Interviewer: Which surface of the target does this binder cover?

Designer: The target is a bacterial DUF503 domain-containing protein, and the binder, a nanobody, covers a patch of strands and the helix alongside. All structures and effects here come from a structure prediction model and may not reflect real binding.

Interviewer: The target sequence is MIIGTLIMSIHIPASESLKGKRAVLRSPLTRTRNSFNVSIAEVDHLDKWQRATIGVACVNTDQKHANATLDKVVELWNRESDLQILDYDISLETIGLEWS

The starting nanobody is QVQLQESGGGLVQAGGSLRLSCAASGNADNINRMGWYRQAPGKERELVASILPLGITNYADSVKGRFTISRDNAKNTVYLQMNSLKPEDTAVYYCAATLRGRYSFLGDREEAYQYWGQGTQVTVSS

Modelled complex:
């Protein structure tokens, strides 16, 4: 079993409030949930008007599929005009299945 | 295992240019971040530049505007274009890479880089 994780550090330069930040994040969050079999949420900088940390997780049987899914999520977020990705990391972890 | 091979180092006059290359081989499919560090005699190794697969870059302040990092994902190769070279750029330049195969969110910290090249000498004469 493969667990894939993605963390994205986001800057929202035109945001002037938490409400403004949520408005910018709503569309890419919804599209990510609808387009990919992943869990996604804002996980840090919740009190910052112009920053967000987005966490993504997926389960897969194949490392190549997990990588491809998470790469496509980053590409979706990279195309957003109202935000910038400052940095991101992807991690894959193999979990052994010995339950009979 | 990933193997990193640098090339393109050498001797150049101040104000000149060099282009470094670093090719990754072996189990390179899970390479995430690639970058360049440098170490001058008697100094600690320092980040020069790094790049993610989608082209997001980070530069040391001392090289911003003079150096450009780029990446060819199909070849697993990273390049460092060094322009307007100064004598203080004289160092051994190391290619380094992180992998996606371990959970790590250390960014550009040296400890995040699991694979290192042998280094290539860059010497800038005045």
């Amino acid at each position: 079993m493969i667990i894939g994780t993605l963390i994205m550090s986001i800057h929202i330069p035109a945001s002037e409030s938490l409400k403004g930040k949520r408005a910018v994040l709503r569309s890419p969050l919804t599209r990510t949930r609808n387009s990919f079999n992943v869990s996604i949420a804002e996980v840090d900088h919740l009190d910052k008007w112009q920053r967000a940390t987005i966490g993504v997780a997926c389960v897969n049987t194949d490392q190549k599929h997990a990588n491809a899914t998470l790469d496509k999520v980053v590409e979706l977020w990279n195309r957003e005009s109202d935000l910038q990705i400052l940095d991101y990391d992807i991690s894959l972890e193999t979990i052994g299945l010995e339950w009979s | 295992q990933v193997q990193l091979q640098e090339s393109g180092g050498g001797l150049v006059q101040a104000g000149g240019s060099l282009r470094l290359s670093c090719a990754a081989s072996g189990n390179a499919d899970n390479i995430n971040r690639m970058g360049w560090y440098r170490q001058a005699p008697g100094k600690e190794r320092e980040l020069v530049a790094s790049i993610l697969p989608l082209g997001i870059t980070n530069y040391a302040d001392s090289v911003k505007g003079r150096f450009t990092i780029s990446r060819d994902n199909a070849k697993n190769t990273v390049y460092l274009q060094m322009n307007s070279l100064k004598p203080e750029d004289t160092a051994v330049y190391y290619c380094a890479a992180t992998l996606r195969g371990r959970y790590s969110f250390l960014g550009d910290r040296e400890e995040a880089y699991q694979y290192w090249g042998q280094g290539t000498q860059v010497t800038v004469s005045s």

Numbering runs sequentially along each chain, without an antibody scheme. What holds them together?

Designer: In CDR1, N30 hydrogen-bonds to target Q63 and N67, and R33 forms salt bridges with target D87 and D89. CDR2's L52, L54 and I56 gather around target Y88. CDR3 reaches both helix and strands through R100, R102 and F105.

Interviewer: Each substitution is in the nanobody, and each mutant is compared with the running best, initially this design. Does the mutant with R33V, R102I and F105M bind less or more avidly?

Designer: Far less avidly, by prediction. R33 paired with the target's aspartates, R102 bonded to target S91 through a backbone contact, and F105 lay against target I7 and D89. The mutant cannot be placed reliably. Losing positive charge beside an acidic strand may hurt, but no substitution can be singled out.

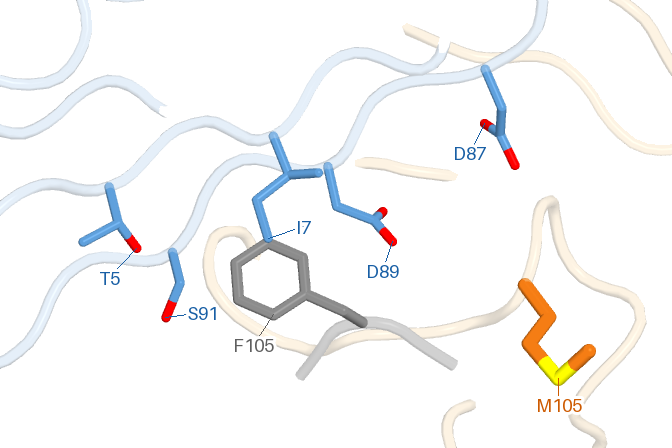
F105M near target I7 and D89, with the old side chain gray, the new orange and target residues blue. These views use one predicted model apiece and draw its polar contacts as dashes; only those that persist from model to model count as bonds in the text.

Interviewer: Is it true that N32S leaves binding unaffected?

Designer: No, predicted binding drops. N32, in CDR1, only grazed target Y88, D89 and I90, yet with serine the pose becomes uncertain. Such light contacts don't explain the loss.

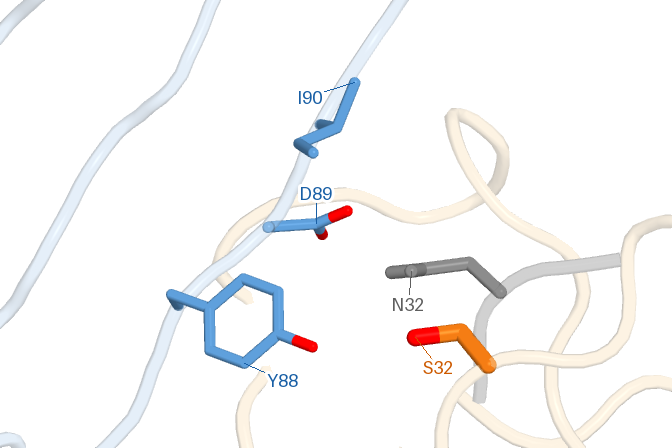
N32S beside target Y88, D89 and I90.

Interviewer: Does R100L damage the interface?

Designer: Yes, binding is expected to suffer. R100 hydrogen-bonded to target N67, formed a salt bridge with D71 and rested against I90. Leucine can offer only the greasy contact, and no dependable pose emerges.

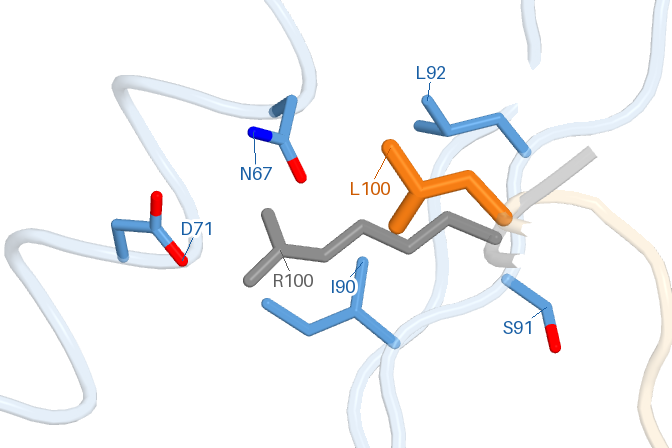
R100L with target N67, D71 and I90.

Interviewer: Does G101T bind less or more avidly?

Designer: About equally, in the model. This CDR3 glycine brushed target L92, and threonine brushes Q63 as well, apparently adding little. Glycine stays.

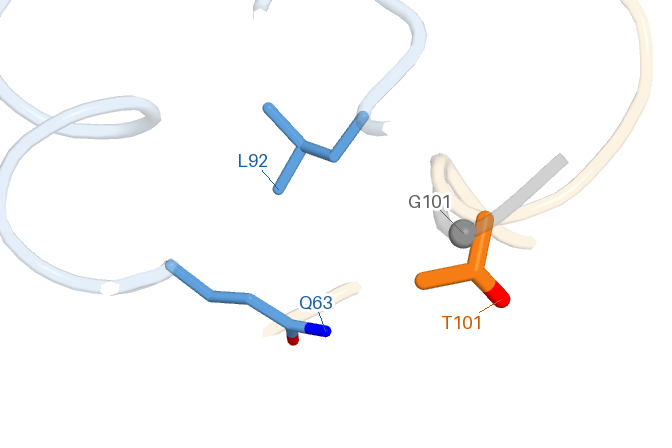
G101T near target Q63 and L92.

Interviewer: Would R100W leave binding unchanged?

Designer: No, computed binding falls and the placement is doubtful. Tryptophan is large but cannot replace the salt bridge to target D71. With leucine also losing, arginine's charge and reach probably matter more than bulk.

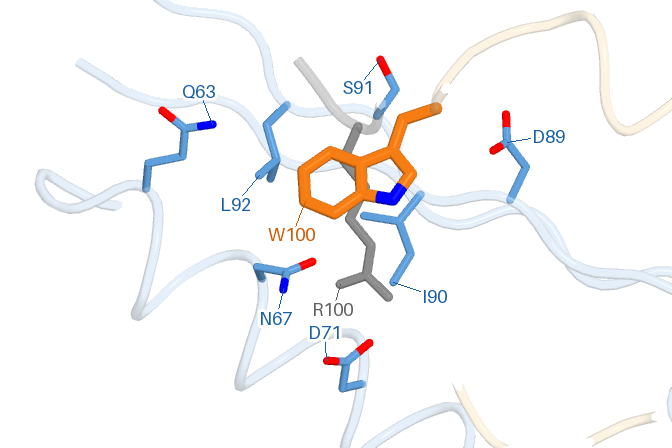
R100W with target N67, D71 and I90.

Interviewer: Can you tell me whether L54W harms the interface?

Designer: Yes, the prediction is weaker binding. L54 nestled against target V74, E75 and Y88, with a backbone hydrogen bond to Y88. Tryptophan yields no trustworthy pose, perhaps because its rings crowd the space between helix and strand.

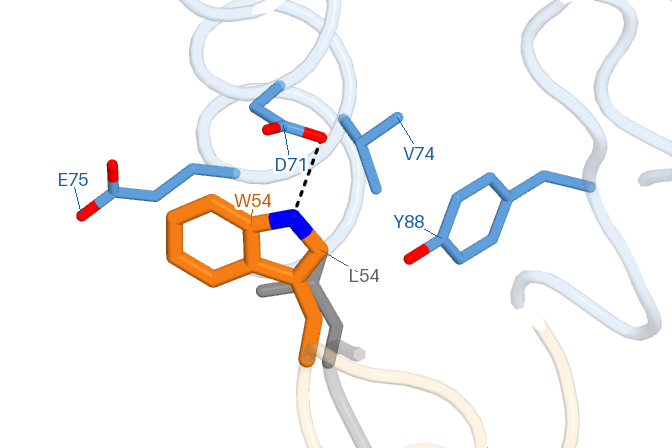
L54W among target V74, E75 and Y88.

Interviewer: Is P53L a weaker or a stronger binder?

Designer: Weaker, as modelled. P53 only skimmed target Y88, but with leucine the binding position is unresolved. Proline's rigid ring may be shaping CDR2.

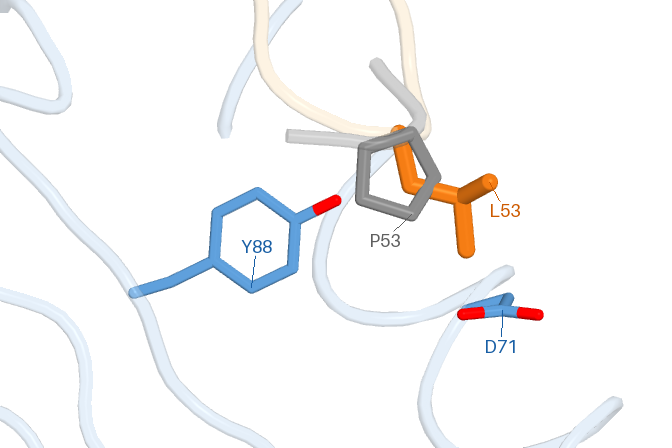
P53L near target D71 and Y88.

Interviewer: Is binding indifferent to F105L?

Designer: No, predicted binding rises. Phenylalanine lay on target I7 and D89; leucine meets I7, S9, D87 and Y88 as the whole pose shifts. Nanobody N32 and R33 gain hydrogen bonds to the backbone of target Y88 and L86 respectively, and I56 reaches target N78. N30 loses its bond to target N67, and the salt bridges from R33 to D89 and R100 to D71 go. The smaller side chain may let the nanobody settle better along the strand. This becomes the running best.

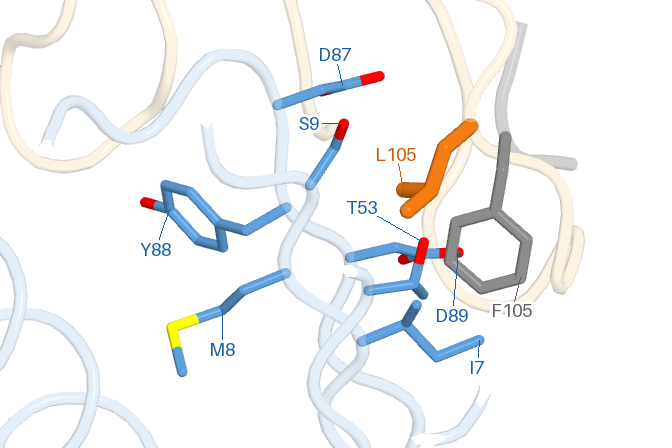
F105L with target I7, S9, D87 and Y88.

Interviewer: Does N32D hurt the interface?

Designer: Yes, predicted binding suffers badly. N32 was bonded to the backbone of target Y88, and the mutant has no convincing pose. Aspartate lacks asparagine's hydrogen-bond donor and brings negative charge near target D89, which probably repels it.

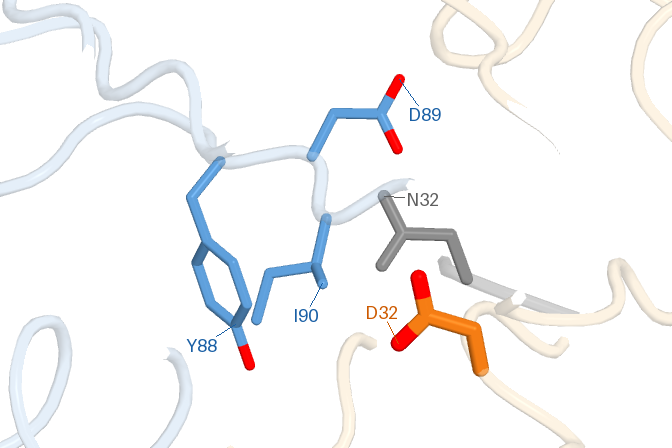
N32D beside target Y88 and D89.

Interviewer: Does P53N bind less or more avidly?

Designer: Less avidly, the model suggests. Asparagine grazes target Y88 just as proline did, and nanobody G101 even gains a backbone bond with target I90. The contacts don't account for the drop, though both replacements fit a role for proline in loop shape.

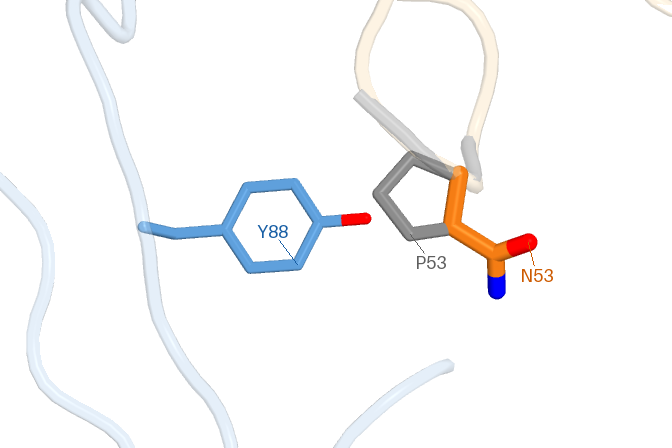
P53N next to target Y88.

Interviewer: Is it true that I56R makes no difference?

Designer: No, binding is expected to drop. Isoleucine covered target N78, I85 and Y88, while arginine hydrogen-bonds to the I85 backbone. P53 meets Y88, R100 regains target D71 and G101 bonds with I90, but L54 loses its hold on Y88 and nanobody Y103 its bond to S91. The long side chain may unsettle its neighbours.

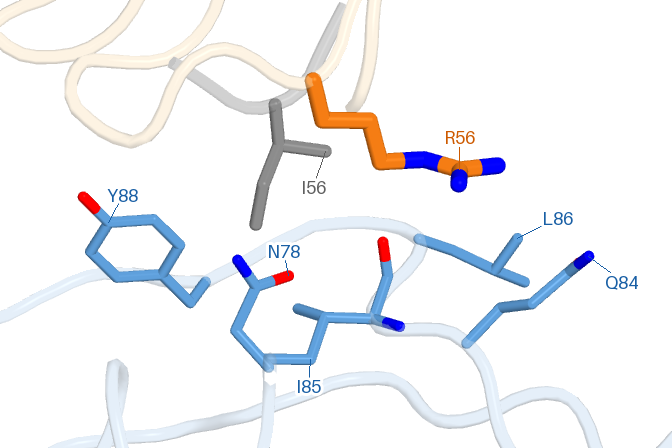
I56R with target N78, I85 and Y88.

Interviewer: Do L99Y, Y103V and G107R, all in CDR3, damage the interface?

Designer: Yes, severely, according to the prediction. L99 had no lasting contact, Y103 lay against target I7 and bonded with D89 and S91, and G107 made a backbone bond to D87. No reliable pose remains, and any of the three could be responsible.

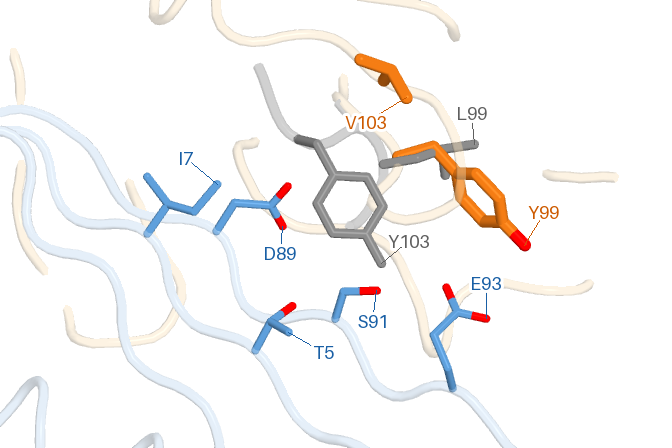
Y103V and L99Y, with target I7, D89 and S91.

Interviewer: Does L105R bind more weakly or more tightly?

Designer: More weakly, by prediction. Leucine sat against target I7, S9, D87 and Y88. Arginine keeps no consistent contact despite the nearby aspartates, and nanobody Y103 loses its grip on target S91. This spot seems to prefer a compact hydrophobic group.

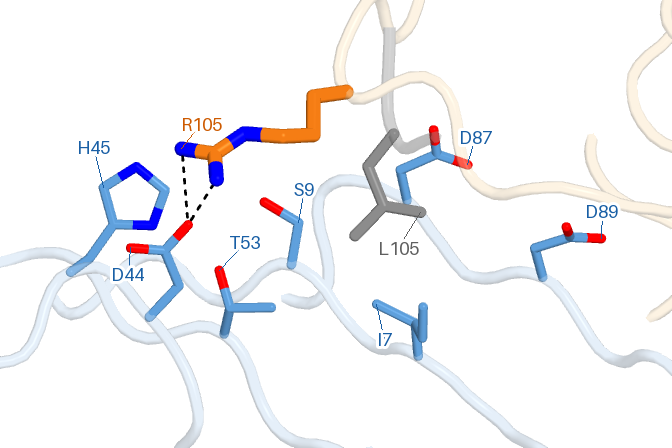
L105R near target I7, S9 and D87.

Interviewer: Would R33L, L52R and Y103F leave binding unaffected?

Designer: No, modelled binding falls steeply. R33 held target D87 and the L86 backbone, L52 leaned on D87 and Y88, and Y103 bonded to S91. The mutant removes a charge, adds another at a packing position and drops a hydroxyl. Its pose is uncertain, and these effects cannot be separated.

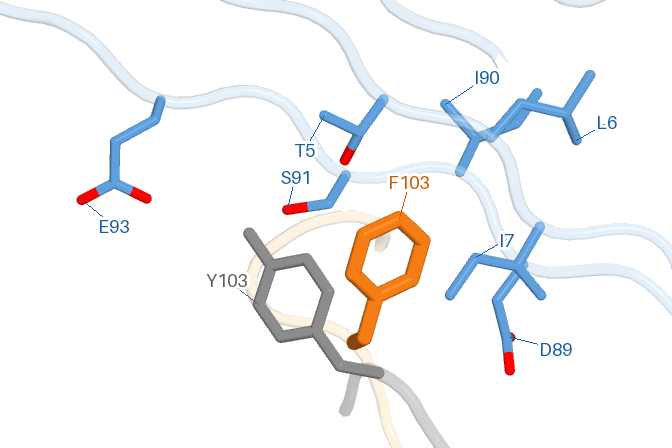
Y103F with target I7, D89 and S91.

Interviewer: Does G101L damage the interface?

Designer: Yes, binding is predicted to suffer greatly. G101 now makes a backbone hydrogen bond to target D89, and leucine leaves no credible placement. Threonine was tolerated before the pose shifted, so the larger side chain, a closer fit, or both may be responsible.

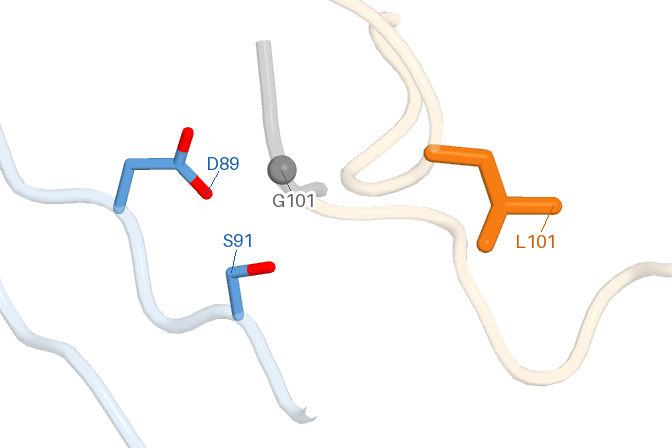
G101L near target D89 and S91.

Interviewer: Does the mutant with I56N, Y103N and S104T bind less or more avidly?

Designer: More avidly, in the model. N56 trades isoleucine's packing for hydrogen bonds to target N78 and the I85 backbone. N103 gives up tyrosine's contact with I7 but keeps the bonds to D89 and S91. T104 grazes I7 and D89, where serine had no stable contact. Elsewhere, R100 recovers its salt bridge with target D71, G101 bonds with the I90 backbone, and L54 leaves Y88 and meets N78. Short polar side chains may suit these polar partners, though none earns credit alone. All three enter the running best.

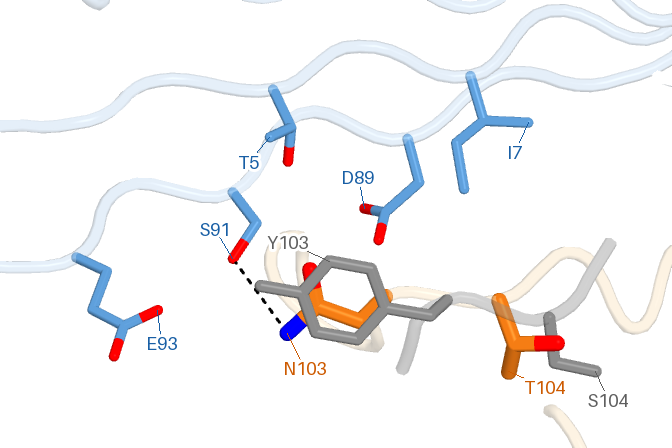
Y103N and S104T with target I7, D89 and S91.

Interviewer: Is it true that N32M leaves binding as it is?

Designer: Yes, predicted binding is essentially unaffected. Methionine rests against target Y88 instead of bonding to its backbone, so packing can apparently substitute for that bond. Asparagine stays.

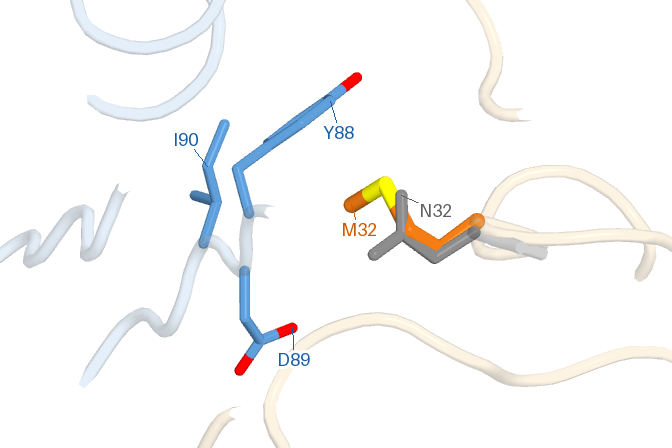
N32M beside target Y88 and I90.

Interviewer: Is L54A harmful to the interface?

Designer: No, it is expected to benefit binding. Leucine lay against the helix at target V74, E75 and N78. Alanine gives that up, but restores contact with Y88 and the backbone hydrogen bond to it. A small side chain probably lets CDR2 approach the strand, which also fits the tryptophan result. This is now the running best.

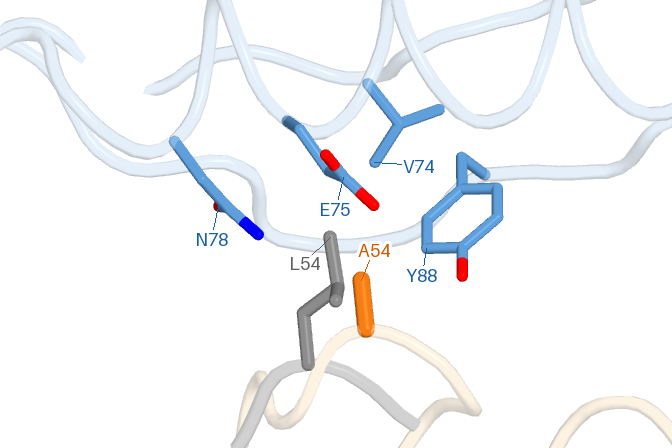
L54A among target V74, N78 and Y88.

Interviewer: With N32L, N103I and L105F, is binding less or more avid?

Designer: Much less avid, as computed. L32 exchanges the bond to target Y88 for packing against D89 and I90. I103 contacts T5, I7, D89 and S91 without asparagine's hydrogen bonds. F105 merely skims I7 and D89, where leucine fitted broadly. R100 gains packing with target N67, but R33 loses its bond to L86, G101 its bond to D89, and L52 its contact with D87. Greasy contact seems a poor exchange for these bonds, though the blame cannot be apportioned.

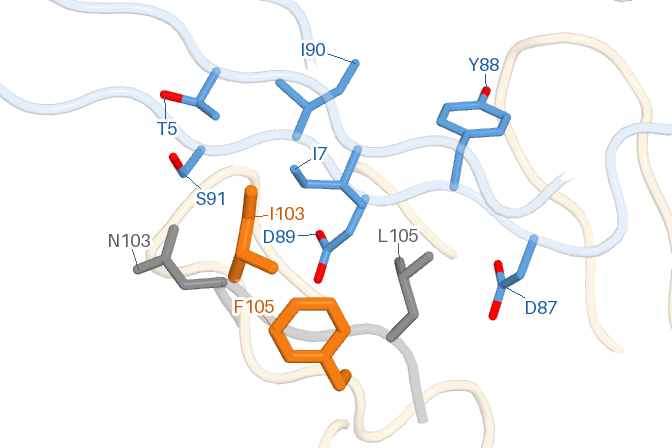
N103I and L105F with target I7, D89 and S91.

Interviewer: Which design is best overall?

Designer: The one carrying L54A, I56N, Y103N, S104T and F105L. It is predicted to bind far better than the start, with a confidently modelled interface. Its sequence is QVQLQESGGGLVQAGGSLRLSCAASGNADNINRMGWYRQAPGKERELVASILPAGNTNYADSVKGRFTISRDNAKNTVYLQMNSLKPEDTAVYYCAATLRGRNTLLGDREEAYQYWGQGTQVTVSS

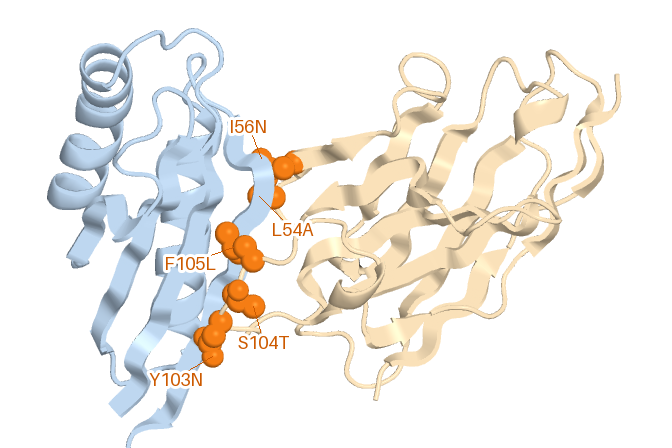
The final complex, target pale blue and nanobody pale orange, with changed side chains as orange spheres.

Interviewer: What does this target want from a binder?

Designer: The predictions favor a close fit along the target's strand from L86 to S91, held largely by hydrogen bonds involving backbone atoms, from nanobody N32, R33, A54, G101, R102, N103 and G107. They favor arginines at 33 and 100, facing target D87 and D71, and leucines at 52 and 105, against Y88 and I7 respectively. Position 54 does best small, 53 as proline, and 32 with asparagine or methionine. Asparagines at 56 and 103 suit target N78 and S91, although they arrive together with T104.

The predictions disfavor serine or negative charge at 32, bulk at 54 or 101, arginine at 56 or 105, phenylalanine at 105, and a hydrophobic replacement for R100.